User: Which surface of this archaeal DUF424 family protein does the nanobody cover?
Target: MVKKVYLKKYESGGEILVAVCDENLLGKRFTEGKLVLDVKKEFYGGTLVTIDEAIRELKKATIANIVGENIVREALKEGLIHEEAILWVSNIPHAQIVKIKYPFI
Starting nanobody: QLQLVESGGGLVQAGGSMRLSCAASGSIINSWMGWHRQAPGKQRELVAAIGNALIIYDDSVKGRFTISRDNTKNTVYLQMNSLKVEDTAVYYCARSDTIYGGNPDYWGQGTQVTVSS

Here is the predicted structure of the unmutated complex.
Amino acid sequence: MVKKVYLKKYESGGEILVAVCDENLLGKRFTEGKLVLDVKKEFYGGTLVTIDEAIRELKKATIANIVGENIVREALKEGLIHEEAILWVSNIPHAQIVKIKYPFI
Amino acid sequence: QLQLVESGGGLVQAGGSMRLSCAASGSIINSWMGWHRQAPGKQRELVAAIGNALIIYDDSVKGRFTISRDNTKNTVYLQMNSLKVEDTAVYYCARSDTIYGGNPDYWGQGTQVTVSS
């Protein structure tokens, strides 16, 4: 079974943000202590794609914003994020990573 | 240079509601945005912060205040319901370009909120 994810792109001021969430999380809200994870359709509700397609787009992005066990696990495997960048809310992982396309000298 | 301009403050009766707005002069889509407040004689404290998905509330306001953002208008809001006298403070909008926490990089000038009994 091929797992799917929602993907939406945003371009502003030279930045390319790719927002990705696992299919089953769109529109859901999770709360743990002071933290709220709100998987808004407005922000994540784009095109339904395969995880492989999402990874290709995340590699092109300057900012990655991802929610869900499936996409976060694959992004870790691909070296796009580090374990330290993952925040967990009610066992749902979220990460936002700002990539440097070229080294700052 | 990014500027943050707060509006919506004023005088309100206890139990009432008020909505603060913070307009940014540039894009906020890749930033943490937040509201802090400083009551007379107290240190500035975090009220709420919002990334694109993740939201943090101070315990004293959770359930009463709602932070939200509109990336198309580069604006952040703080809806304050069930206001108490102890919510009286200058409220500051803040922006941080780091992914999580830390000292904000930009501050607004502040807007006074006064809650009368």

Model: It covers several strands and the helical residues Phe43 and Tyr44. The binder's CDR2 pairs backbone to backbone with target Lys34, Val36 and Asp38, while CDR1 meets target Tyr10, Ser12 and Ile63. Numbering is sequential along each chain, not by an antibody scheme. All structures and binding effects here are computed, not measured.

User: What does L54G do in CDR2?

Model: Predicted affinity is much lower than for the starting design. Binder Leu54 rests against target Leu87. Glycine removes that hydrophobic side chain, and the variant has no reliable pose.

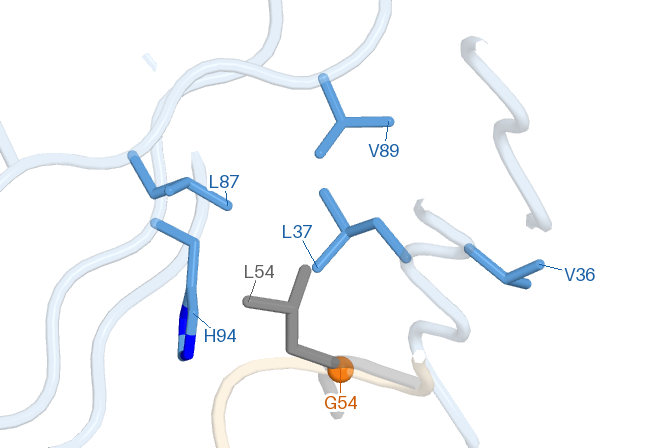
L54G laid onto the earlier pose, with the old side chain gray, the new residue orange, and target Val36, Leu37, Leu87, Val89 and His94 blue. The close-ups each come from a single predicted structure, whose polar contacts are dashed; the text follows the consensus of the predictions, so the two can differ.

User: And L54I with I55K?

Model: Predicted affinity decreases. Originally, binder Leu54 touches target Leu87, and binder Ile55 shares a backbone hydrogen bond with target Val36. The new pose is uncertain, and either the altered branching or the added charge could be responsible.

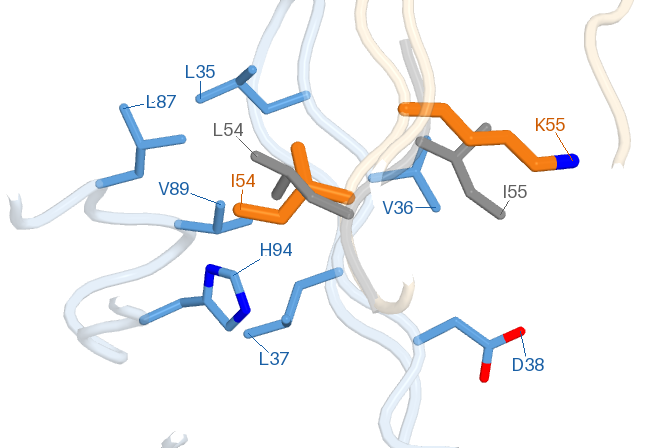
L54I and I55K near target Leu35 through Asp38 and Leu87.

User: How about N30L in CDR1 with N52T in CDR2?

Model: The pair lowers predicted affinity. Binder Leu30 keeps asparagine's contact with target Ile63 and adds Glu15 and Leu17. Binder Thr52 stays against target Phe43 and gains hydrogen bonds to Asn65 and Gln96. These added contacts don't explain the loss.

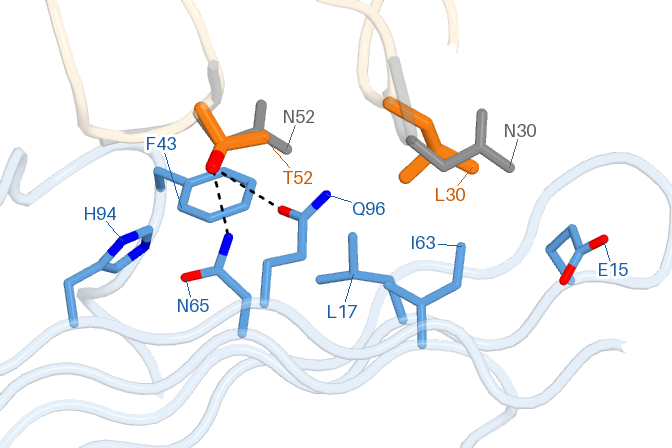
N30L and N52T with target Glu15, Leu17, Phe43, Ile63, Asn65 and Gln96.

User: What happens with A53E?

Model: Predicted affinity decreases sharply. Ala53 in CDR2 lies against target Tyr44 while its backbone bonds to Asp38. The variant cannot be placed reliably; a long acidic side chain probably fits poorly so near the paired backbones.

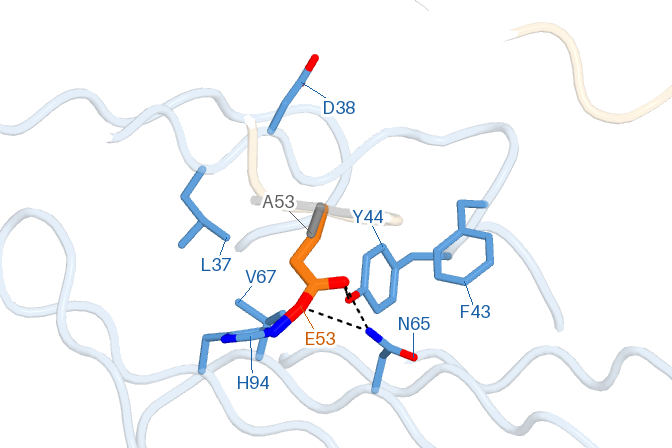
A53E near target Asp38, Phe43, Tyr44 and Asn65.

User: What about L54F with Y100W in CDR3?

Model: Predicted affinity is far lower. Beforehand, binder Leu54 meets target Leu87 and binder Tyr100 only grazes target Ala85. With both enlarged, no dependable pose emerges, and their effects can't be separated.

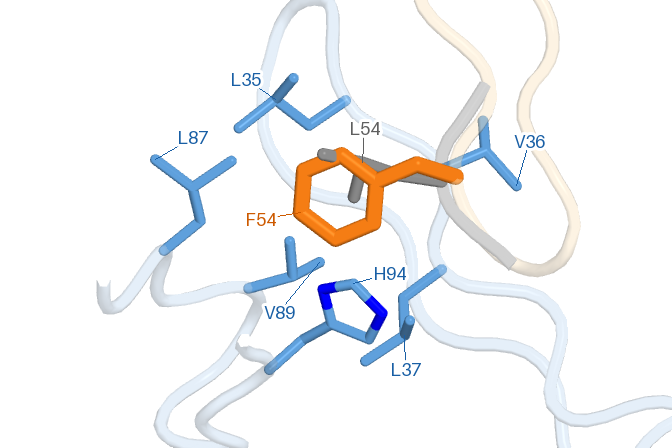
L54F among target Leu35, Leu37, Leu87 and His94.

User: And L54D?

Model: This gives much lower predicted affinity and an unresolved pose. Aspartate is near leucine's size but would put a charge against target Leu87, where shedding water is probably costly.

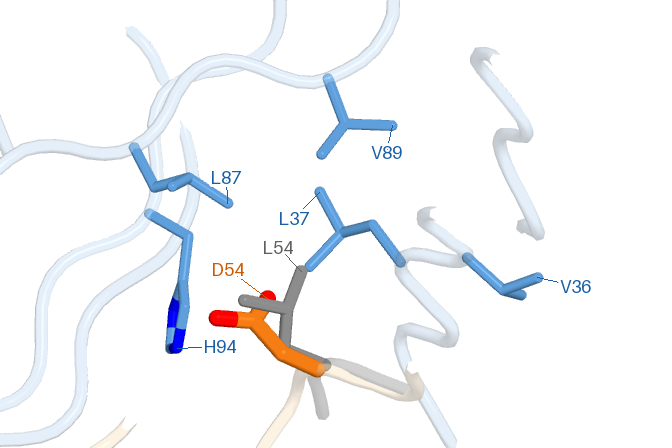
L54D laid onto the earlier pose beside target Leu37, Leu87 and His94.

User: How does I55D fare next door?

Model: Predicted affinity decreases. The backbone bond to target Val36 survives, so the contacts offer no explanation. Aspartate favors strand geometry less than isoleucine does, which may contribute.

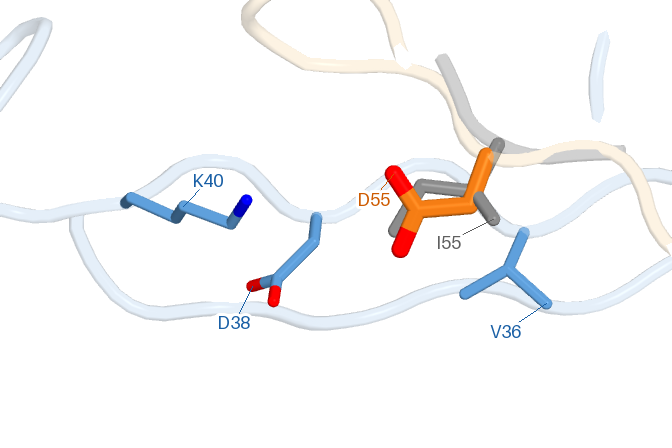
I55D beside target Val36, Asp38 and Lys40.

User: What about I56R, also in CDR2?

Model: Predicted affinity increases, making this variant the current lead. Arginine keeps isoleucine's contact with target Leu35, although it brings a positive charge near target Lys34. Its long hydrocarbon stem can pack against a leucine, but the contacts don't account for the gain.

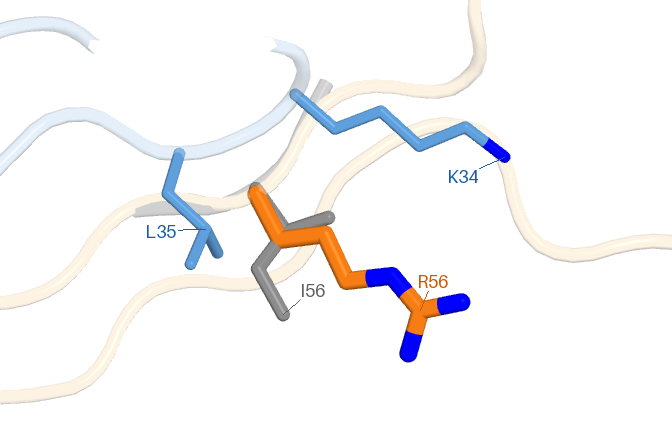
I56R beside target Lys34 and Leu35.

User: And I29L in CDR1 together with R56F?

Model: Predicted affinity is higher, and both mutations enter the current lead. Binder Ile29 touches target Tyr10 and Phe43, whereas Leu29 keeps only Tyr10. Binder Phe56 lies against target Lys34 as well as Leu35. Trading charge repulsion for packing plausibly helps, though neither mutation is tested alone.

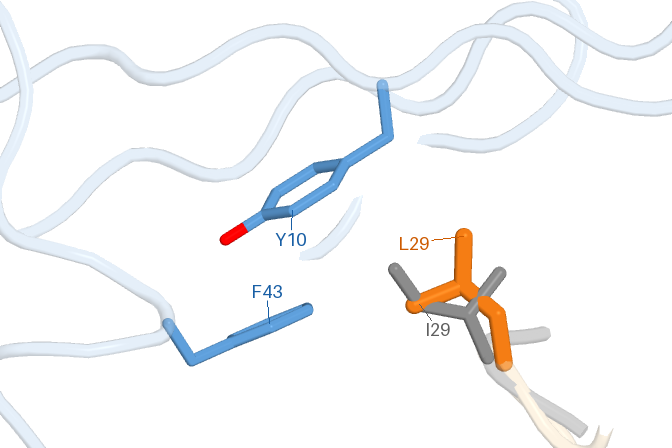
I29L beside target Tyr10 and Phe43.

User: What do A53S and I99N do together?

Model: They decrease predicted affinity. Binder Ser53 retains alanine's contacts and adds hydrogen bonds to target Tyr44 and Asn65. Position 99 in CDR3 has no stable contact before or after. The new bonds may not repay burying a hydroxyl, but I99N could also be responsible.

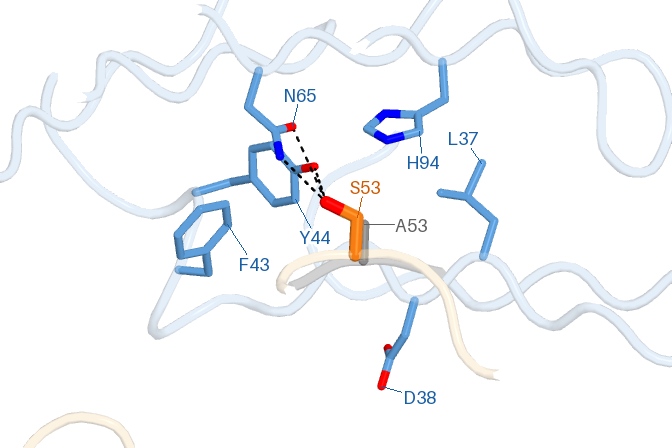
A53S near target Asp38, Tyr44 and Asn65.

User: How does L54N compare?

Model: Predicted affinity is much lower. In the current lead, binder Leu54 nestles among target Leu37, Leu87 and His94. Asparagine yields no trustworthy pose, and its polar amide probably suits this largely hydrophobic patch poorly.

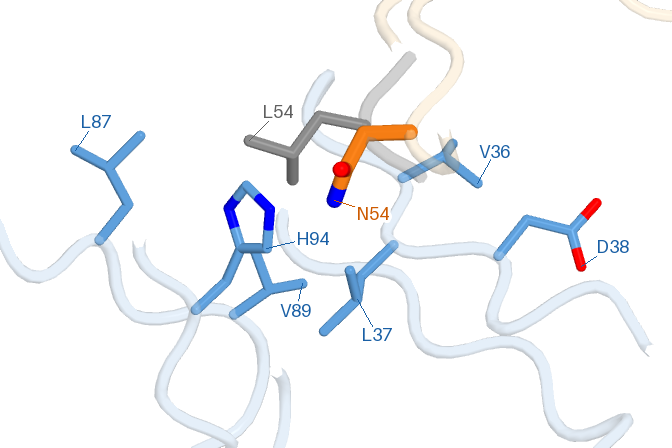
L54N among target Leu37, Leu87 and His94.

User: And L54G on the current lead?

Model: Again, predicted affinity decreases steeply. Glycine has nothing to fill the space between target Leu37, Leu87 and His94, and the binder's placement becomes uncertain despite the mutations carried forward.

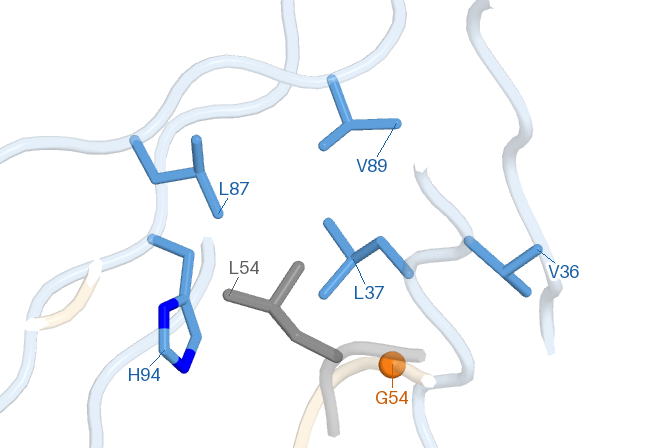
L54G with target Leu37, Leu87, Val89 and His94.

User: What about L54F paired with I99L?

Model: The result is far lower predicted affinity. Binder Phe54 keeps target Leu87 and His94 but exchanges Leu37 for Leu35, while binder Leu99 gains a contact with target Gln96. Both variants containing Phe54 fare badly, suggesting that the ring fits poorly, although each carries a second mutation.

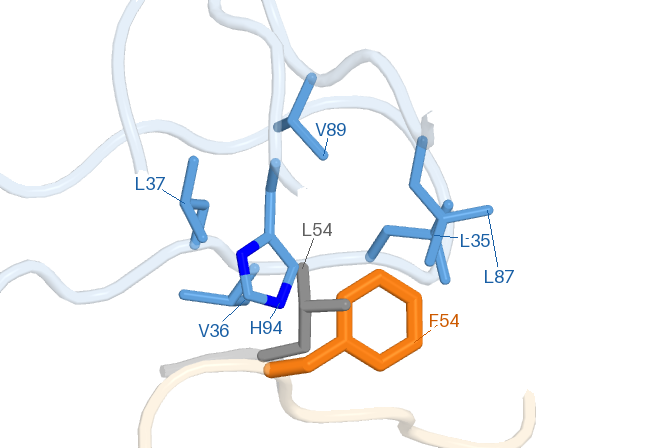
L54F near target Leu35, Leu37, Leu87 and His94.

User: What does F56D do?

Model: Predicted affinity is lower. Aspartate still touches target Lys34 and Leu35 and even forms a salt bridge with the lysine. However, binder Leu54 loses target His94, and framework Asp59 loses target Lys34. The charge pair apparently fails to make up for the lost packing.

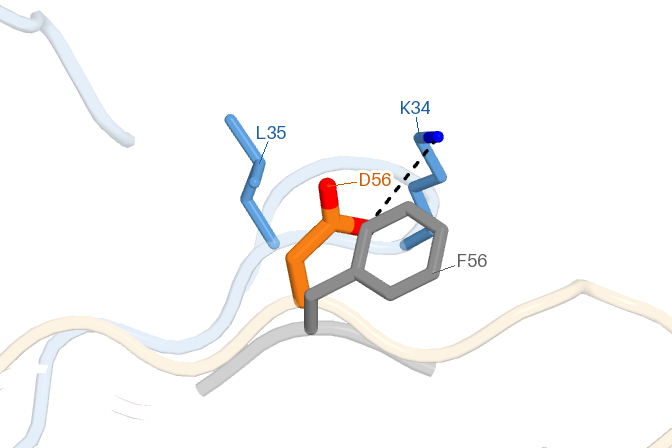
F56D beside target Lys34 and Leu35.

User: And W32Y in CDR1?

Model: Predicted affinity increases greatly, and this becomes the current lead. Binder Trp32 has no persistent target contact, and Tyr32 only brushes target Gln96. Elsewhere, binder Ser27 regains a hydrogen bond to target Ser12, and binder Ile99 now reaches target Leu35. The smaller ring may act indirectly by letting the loops settle.

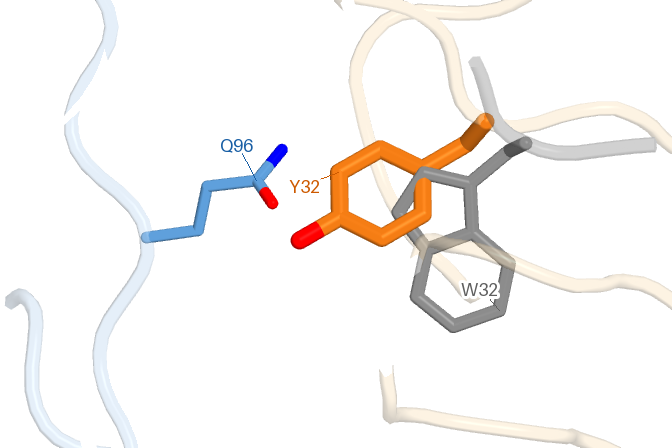
W32Y near target Gln96.

User: How about N30H?

Model: Predicted affinity is about the same, so the current lead keeps Asn30. Both residues touch target Ile63. Histidine exchanges a hydrogen bond to target Glu15 for a backbone hydrogen bond with Gln96, perhaps an even trade.

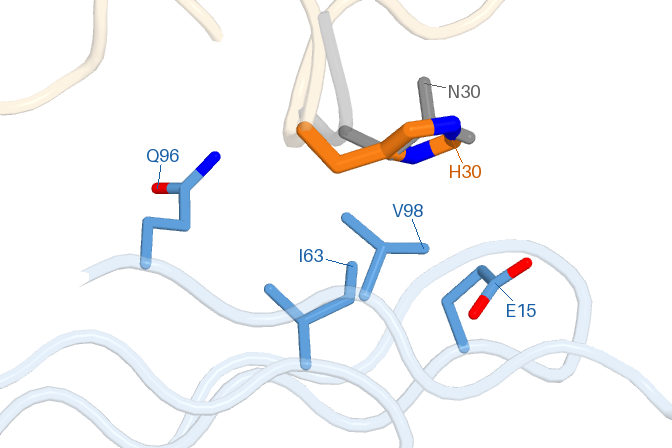
N30H with target Glu15, Ile63, Gln96 and Val98.

User: What happens with L54M?

Model: It leaves predicted affinity essentially unchanged, and Leu54 stays. Methionine preserves the contacts with target Leu37, Leu87 and His94 and adds Leu35 and Val89. A flexible hydrophobic chain seems able to substitute here, with no evident benefit from its longer reach.

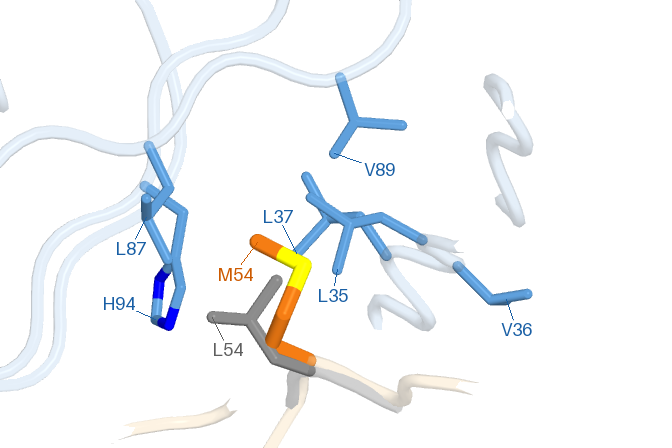
L54M among target Leu35, Leu37, Leu87, Val89 and His94.

User: And I55T with I99V?

Model: Predicted affinity decreases markedly. Binder Thr55 maintains the backbone bond to target Val36, but binder Val99 only skims target Leu35, where isoleucine sits snugly. Reduced hydrophobic contact could matter, as could the more polar residue at 55.

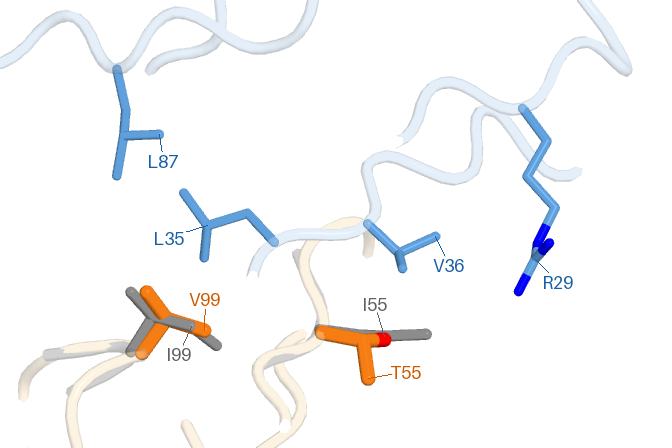
I55T and I99V near target Arg29, Leu35, Val36 and Leu87.

User: What does Y32L do?

Model: Predicted affinity is much lower. Leucine loses tyrosine's light contact with target Gln96. Binder Leu54 also parts from target Leu37 and His94, and binder Ile99 from target Leu35. Since tryptophan and leucine both trail tyrosine, its particular shape or hydroxyl may support the surrounding interface.

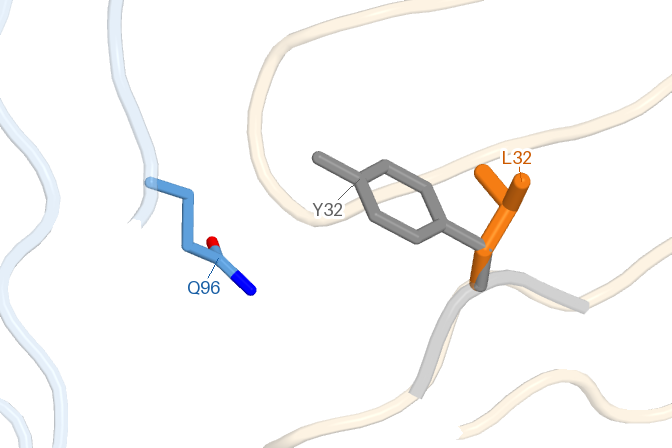
Y32L near target Gln96.

User: Which design comes out best overall?

Model: The variant carrying I29L, W32Y and I56F relative to the start, with much higher predicted affinity and a confidently modelled interface.
Its sequence is: QLQLVESGGGLVQAGGSMRLSCAASGSILNSYMGWHRQAPGKQRELVAAIGNALIFYDDSVKGRFTISRDNTKNTVYLQMNSLKVEDTAVYYCARSDTIYGGNPDYWGQGTQVTVSS

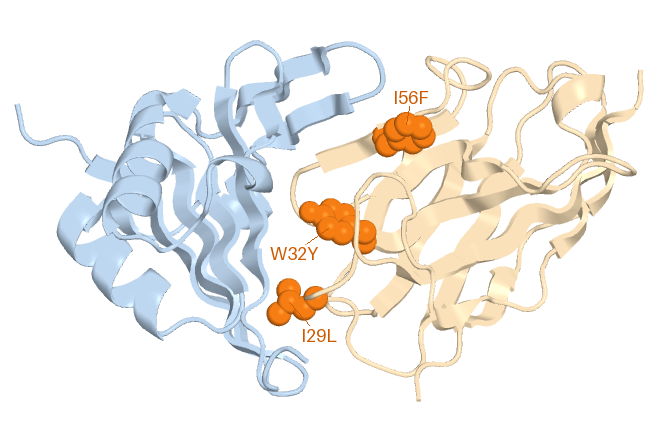
The final complex, with the target pale blue, the binder pale orange, and the I29L, W32Y and I56F side chains as orange spheres.

User: So what does this target want from a binder?

Model: The predictions favor a CDR2 whose Ala53, Ile55 and Tyr57 pair through their backbones with target Asp38, Val36 and Lys34. They favor small alanine at 53 against target Tyr44, and leucine or methionine at 54 against target Leu37, Leu87 and His94. In the best model, binder Phe56, Ile99 and Tyr100 gather around target Leu35, and binder Leu29 covers target Tyr10 and Leu17. Binder position 30 accepts asparagine or histidine, and tyrosine is preferred at 32 despite little direct contact.

They disfavor glycine, aspartate or asparagine at binder position 54, acidic residues at 53, 55 and 56, and tryptophan or leucine at 32. Phenylalanine at 54 and valine at 99 are suspect, though seen only in paired mutations. Extra hydrogen bonds or a salt bridge do not by themselves ensure higher predicted affinity.